Designing a minibinder against BcsS

The target is BcsS, a cellulose biosynthesis protein from Novosphingobium, possibly a single domain of it. The site spreads across many beta strands and their neighboring loops, mixing charged, aromatic and aliphatic side chains.

Target sequence: MNRWRRVVLAGMLIAVNACPTPASAQLAGTLSLASNQMFRGESVSRDGPTVSLGLNLDSPEGFYLGASASVAVNGDAARVSTAEQYAGFARRIGETSIEIGAIHRSYERVIDEDYRRGFFEGYVGIVHRRLRARLYVSPDYLRSGPPTYYVDLNARLLSLGPWSLEGHGGLSLIPALQPDGSRKLDRFQDWRLQVSRPVERLLVSTGVSATNYPVYSESGRIRAYAAVMVAF

Our 74-residue starting binder: ETVTAEADDDGKVYLYVTDDDDGDTTTIDVDSDDVSPADAAQASAFVDADGDYYLRNHDPGNHTTIYVDEADDD

Here is the predicted structure of the unmutated complex.
Amino acid sequence: MNRWRRVVLAGMLIAVNACPTPASAQLAGTLSLASNQMFRGESVSRDGPTVSLGLNLDSPEGFYLGASASVAVNGDAARVSTAEQYAGFARRIGETSIEIGAIHRSYERVIDEDYRRGFFEGYVGIVHRRLRARLYVSPDYLRSGPPTYYVDLNARLLSLGPWSLEGHGGLSLIPALQPDGSRKLDRFQDWRLQVSRPVERLLVSTGVSATNYPVYSESGRIRAYAAVMVAF
Amino acid sequence: ETVTAEADDDGKVYLYVTDDDDGDTTTIDVDSDDVSPADAAQASAFVDADGDYYLRNHDPGNHTTIYVDEADDD
Repeated sequence: MNRWRRVVLAGMLIAVNACPTPASAQLAGTLSLASNQMFRGESVSRDGPTVSLGLNLDSPEGFYLGASASVAVNGDAARVSTAEQYAGFARRIGETSIEIGAIHRSYERVIDEDYRRGFFEGYVGIVHRRLRARLYVSPDYLRSGPPTYYVDLNARLLSLGPWSLEGHGGLSLIPALQPDGSRKLDRFQDWRLQVSRPVERLLVSTGVSATNYPVYSESGRIRAYAAVMVAF
Repeated sequence: ETVTAEADDDGKVYLYVTDDDDGDTTTIDVDSDDVSPADAAQASAFVDADGDYYLRNHDPGNHTTIYVDEADDD
């Protein structure tokens, strides 16, 4: 475990143990069903359906922590396909909010076939009106050696009555070791386009997503999905 | 306080703020530039120590904070 992984783990443990007291914290969560679960344009459920549960605890001071997990079904087998644990801090500045945090993600055999381990990311983010942007930095995403970077952009493109059209674009910057021992920063993109609407307490959505990252033999394939979720 | 967000058929988003002691509920019109109907349905609503309302988005891989303001008469 390198220095950055130890720093992120220590930060998460300190945040959980130091703040806030349980009596002042606010708990919330989500339960969702999806026909396919996408991460940066790739399926993290082997193109199979998932059931997901997320929980978060927010303090009035701006700290938050949370966790989520998904169970994927392929054929007649069900298994935990994703798990995430995160902690962060958010603060309002005028009409913009900013945040900083860390997340640990454990995804089953979707991005790196040789490794069944999670990875850590630190992030900073900005939300301004319809635009949401984050920068993620990871010491161990895809086992690249040097850090990887991911720019995450999301926007509300159109709202028409109860309908929402949202777009996402991502840029992955991944160092690659060349035969001569030098390193080159490879660039990969992903995107998502999603239409959704509330139906009573549920959010019903459908969308398409893709990436040009060559993790599997069918890189660049467009995947469609549908989902239903409830927040509580 | 307990805060929830909902959207109506026209896409207007409201916060319902319930007093934990007596159960009284106050409705706040939200500025539509801050939040969409989808945000209201997929996020949880909170109030911070400064009295500002915000949504915690639970979208997998994107756990963001969206601060919302009461709509004025603009």

All structures here are computed, and every change in binding is a model's prediction rather than a measurement. Each design makes its swaps in the template, the best binder so far.

We begin with P37M and D48T, which are predicted to impair binding. Methionine meets target P162 and P198 just as proline did, but binder A41 loses P198. Position 48 only grazes the target, so losing a rigid proline at the start of the helix is a plausible cause.

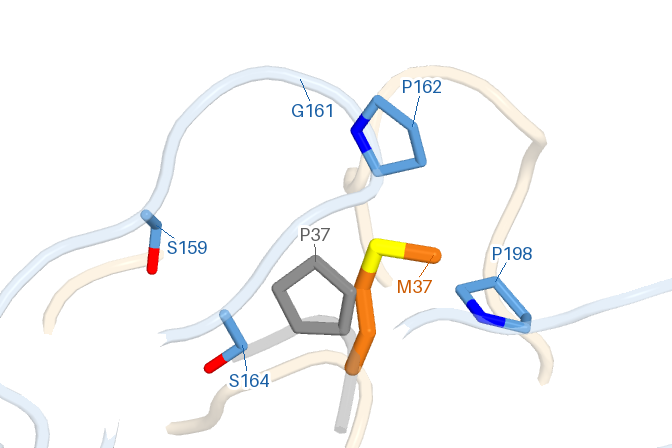
P37M near target P162 and P198, with the old side chain gray, the new one orange and target residues blue. Throughout, dashed lines are the polar contacts of just the one model drawn; some don't hold up in repeat predictions, and the text doesn't count them.

With D34T and A49E, predicted binding is essentially unchanged, so the template stays. Position 34 remains peripheral. The glutamate keeps the backbone hydrogen bond to target P60 and forms a salt bridge with target R91, a gain perhaps offset by the like charge of target E61.

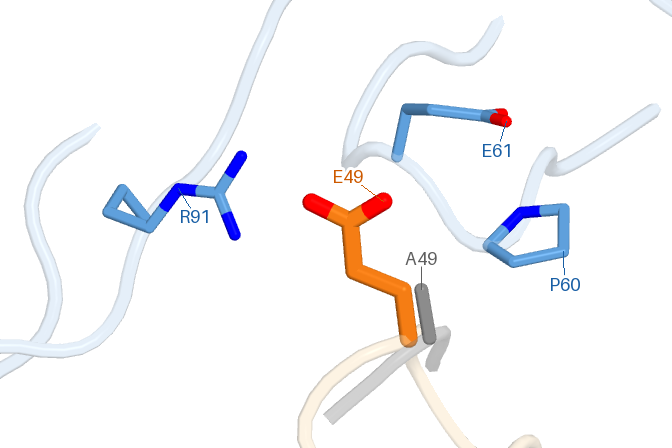
A49E with target P60, E61 and R91.

The design carrying Q42R, A43V and T64V underperforms in silico. Arginine keeps glutamine's contacts with target L203 and M229 and pairs with target E166, but also approaches the positive target R132. V64 now leans on that same R132, while V43 stays marginal.

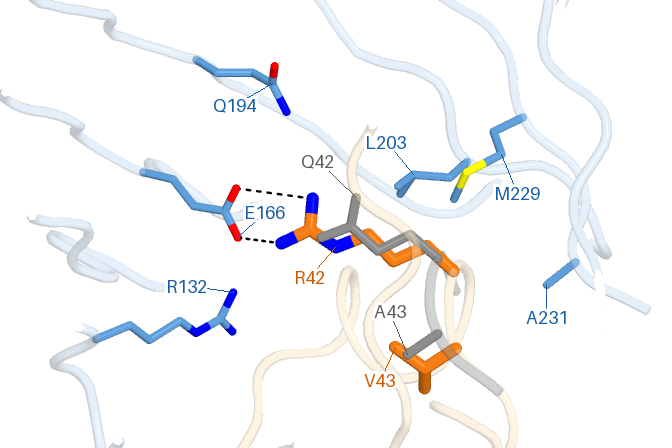
Q42R and A43V near target R132, E166, L203, M229 and A231.

Q42D with R56Y is predicted to destabilize the complex. Aspartate puts a charge against the nonpolar target L203 and M229. Tyrosine hydrogen bonds to target Y86 but gives up arginine's salt bridge to target D58. Either could be costly.

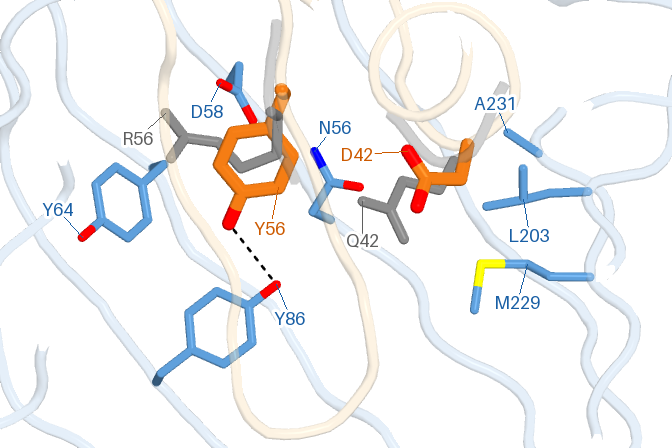
R56Y and Q42D with target N56, D58, Y86, L203 and M229.

Next come I66V and D69G, and this design underperforms in silico. The shorter valine no longer rests against target R132, and glycine abandons the salt bridge to target R92. Both trim side chains that were in use.

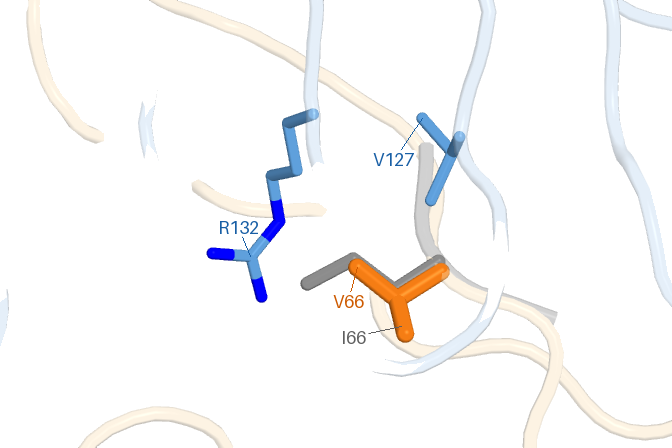
I66V near target V127 and R132.

P37D and D52K together are predicted to impair binding. Lysine, like the aspartate before it, only skims target R92. D37 still meets target P162 and P198, but a charge probably suits those nonpolar rings less than proline does.

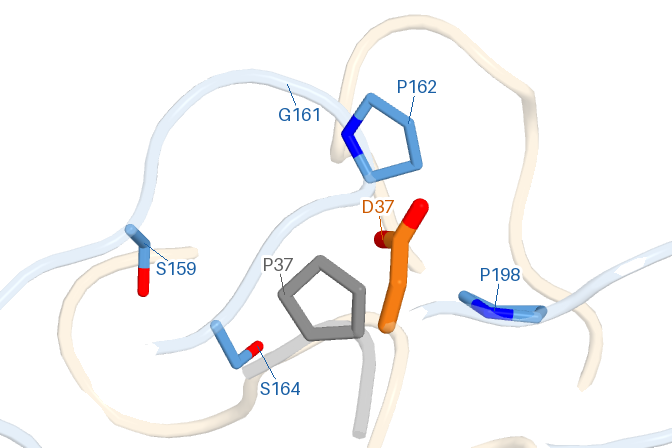
P37D near target P162 and P198.

Swapping in V35I and D39N is predicted to destabilize the complex. Asparagine removes a like charge near target E166, but also the salt bridge to target R132. Binder positions 32 and 35 both lose backbone hydrogen bonds to target R156, suggesting a loosened loop.

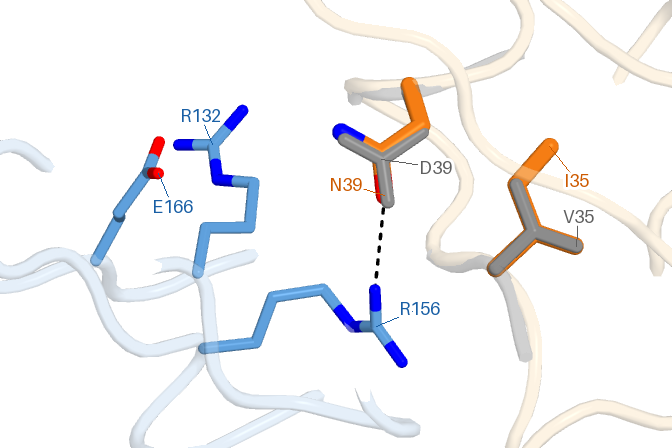
D39N and V35I with target R132, R156 and E166.

S32E and V47T make no real difference in silico. Position 32 holds target R156 through its backbone, which glutamate can do as well as serine. T47 drops valine's backbone hydrogen bond to target Q26 at no evident cost.

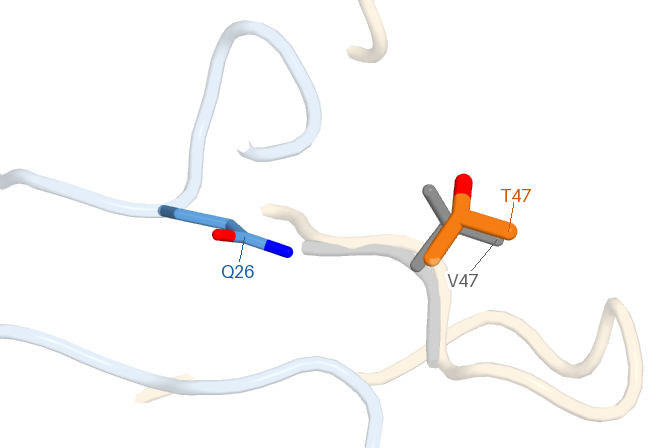
V47T beside target Q26.

K12D, H58N and E70D leave predicted binding about level and are not kept. Positions 12 and 70 lie away from the interface. Asparagine trades histidine's packing around target A28 for hydrogen bonds with target T30, G54, L55 and Y86, apparently an even exchange.

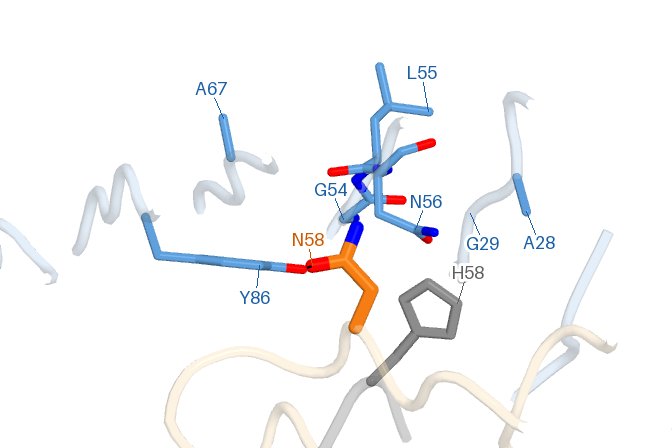
H58N among target A28, G54, L55, N56 and Y86.

The pair A38L and Y67I is predicted to impair binding. Leucine adds target E166 to alanine's contact with L203, and isoleucine adds target E95 and T96 to tyrosine's R92 and S97. Yet binder D33 loses its salt bridge to target R129, and binder A41 and F46 lose packing. The new contacts may come at the expense of the overall fit.

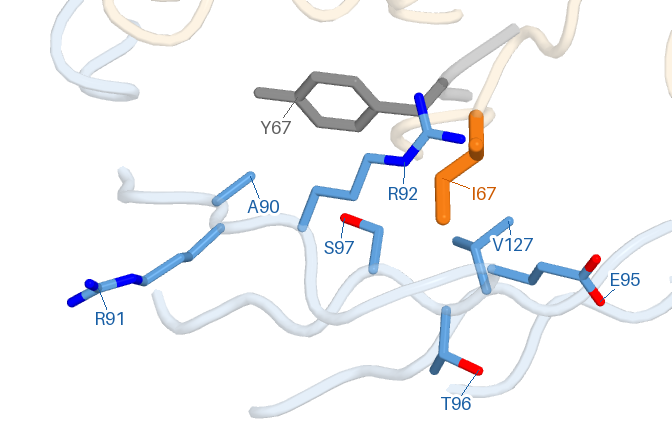
Y67I with target R92, E95, T96 and S97.

For R56L with H63R, the predicted effect is neutral, and the template stands. Leucine surrenders the salt bridge to target D58 and the contact with target Y64, but R63 picks up both while keeping histidine's contacts. An arginine seems able to serve this patch from either strand.

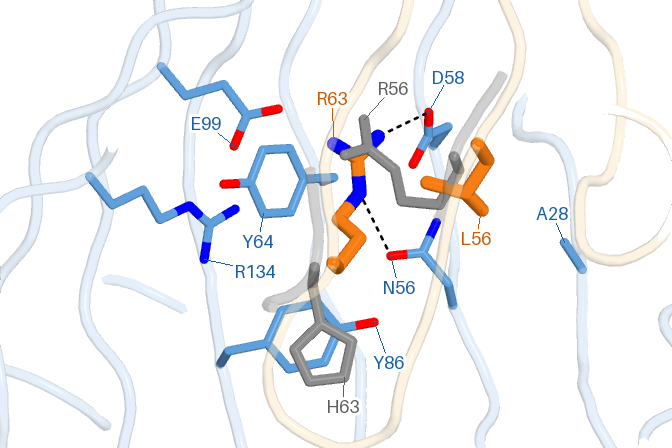
H63R and R56L with target N56, D58, Y64 and Y86.

S32P, D34Y and V68L are predicted to stabilize the complex, and this design becomes the template. Proline keeps the backbone bond to target R156 and may stiffen the loop. Tyrosine lies against target R129, which aspartate only brushed, and aromatic rings pair well with arginine. Position 68 gains a backbone hydrogen bond to target R92. We cannot divide the credit among them.

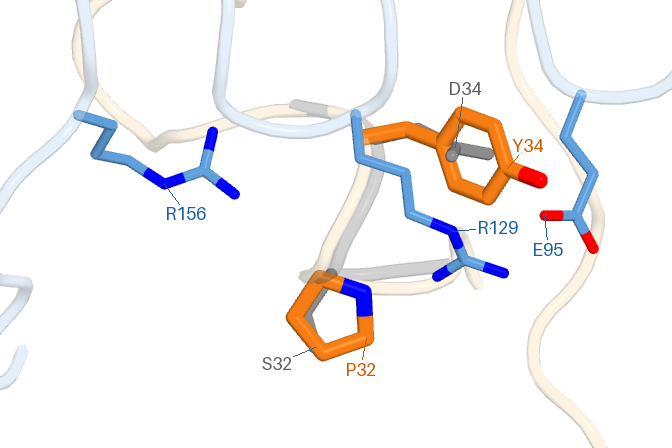
D34Y and S32P with target R129 and R156.

A41V, R56Q and P60Y together underperform in silico. Valine keeps alanine's contacts with target P198 and L203, and tyrosine newly reaches target R192 and Q194. Glutamine hydrogen bonds to target N56 and D58, but leaves target Y64 and cannot form a salt bridge. Again, losing this arginine without a substitute may be the cost.

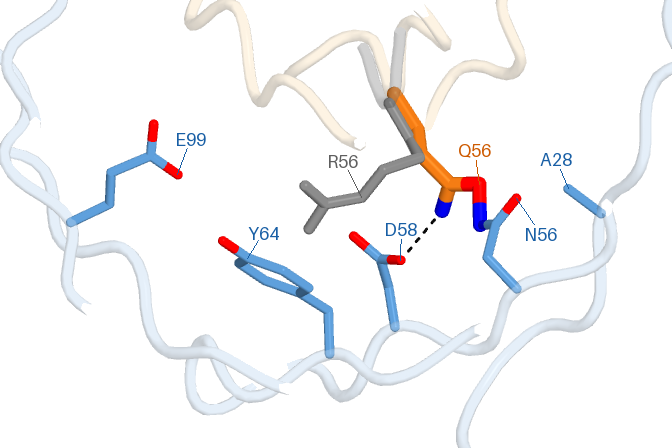
R56Q with target N56, D58 and Y64.

Now take A41R and N57R, which are predicted to improve binding and are carried forward. Where alanine met only target P198 and L203, the long arginine also runs along target R201 and L202 and hydrogen bonds to the backbone of target E200. Position 57, previously marginal, forms a salt bridge with target E166 despite the nearby target R132. Either arginine, or both, could be responsible.

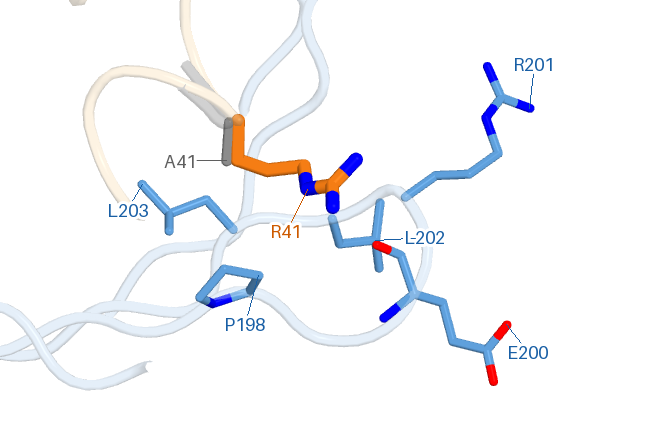
A41R along target P198, E200, R201, L202 and L203.

V35L, H58Q and G61H are predicted to impair binding severely. L35 stays at the fringe, while glutamine exchanges histidine's contacts with target G54 and Y86 for a hydrogen bond to target N56. Glycine held target R105 through its backbone, and H61 adds contacts around target Q37, E84 and Y107. These gains don't explain the drop, though the loop may need glycine's flexibility.

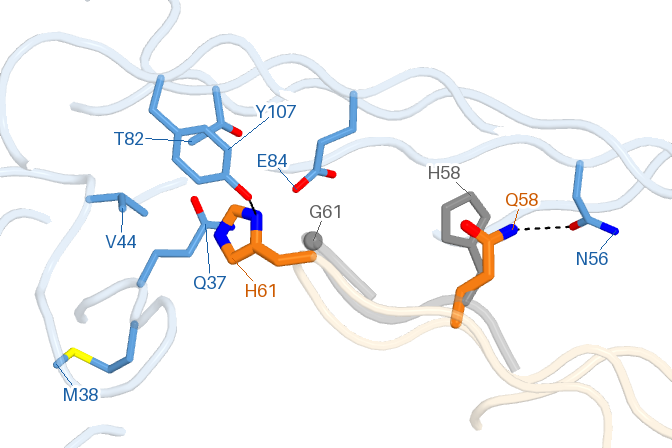
G61H and H58Q with target Q37, N56, E84 and Y107.

With A43S and F46Y, the design outperforms the template in silico and replaces it. Serine, like alanine, hardly reaches target A231. Tyrosine preserves phenylalanine's packing against target Q26 and D58 and adds a hydrogen bond to target N56. That hydroxyl is the likelier contributor, although it is not tested alone.

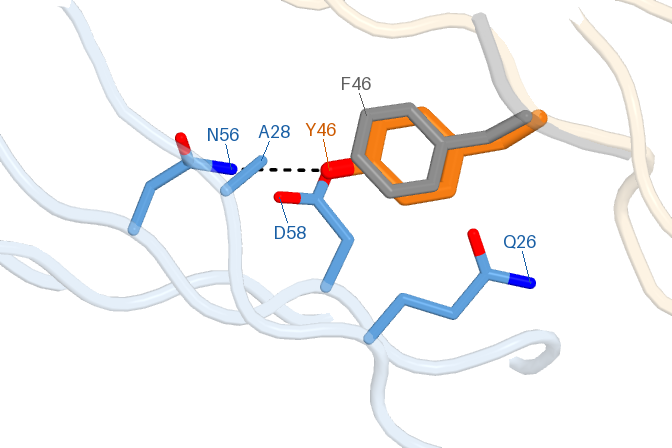
F46Y with target Q26, N56 and D58.

This is the best design overall, carrying S32P, D34Y, A41R, A43S, F46Y, N57R and V68L. Its modelled interface is confident, and it is predicted to bind far better than the start.

Final sequence: ETVTAEADDDGKVYLYVTDDDDGDTTTIDVDPDYVSPADARQSSAYVDADGDYYLRRHDPGNHTTIYLDEADDD

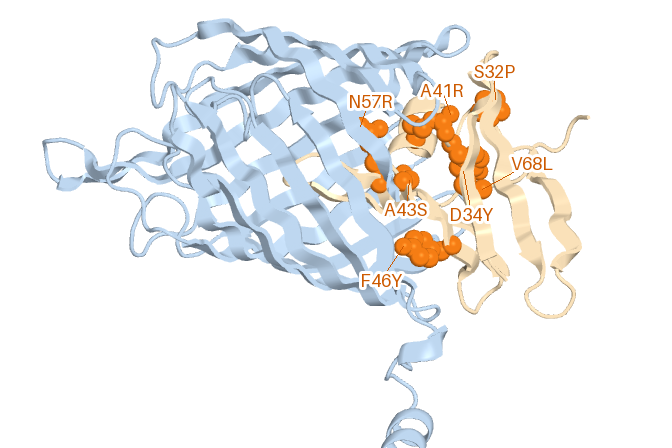
The final complex, with the target pale blue, the binder pale orange and the side chains that differ from the start as orange spheres.

So what does BcsS want from a binder? Since swaps come in groups, these are leanings. The predictions favor a loop at binder positions 32 to 35 that offers its backbone to target R156, with an acid at 33 and an aromatic ring at 34 for target R129. In the helix, they favor proline at 37, a small residue at 38, a long arginine at 41 reaching the target loop around E200, and neutral glutamine at 42 against target L203 and M229.

Across the strands, they favor tyrosine at binder 46 for target N56, an arginine at 56 or 63 for target D58, and another at 57 for target E166. Position 58 accepts histidine or asparagine, while Y67 and D69 attend to target R92.

The predictions argue against charges at binder 37 or 42, trimming 66 and 69, and giving up salt bridges without a replacement. Enlarging V35 or G61 also calls for caution, because more contacts alone do not mean better predicted binding.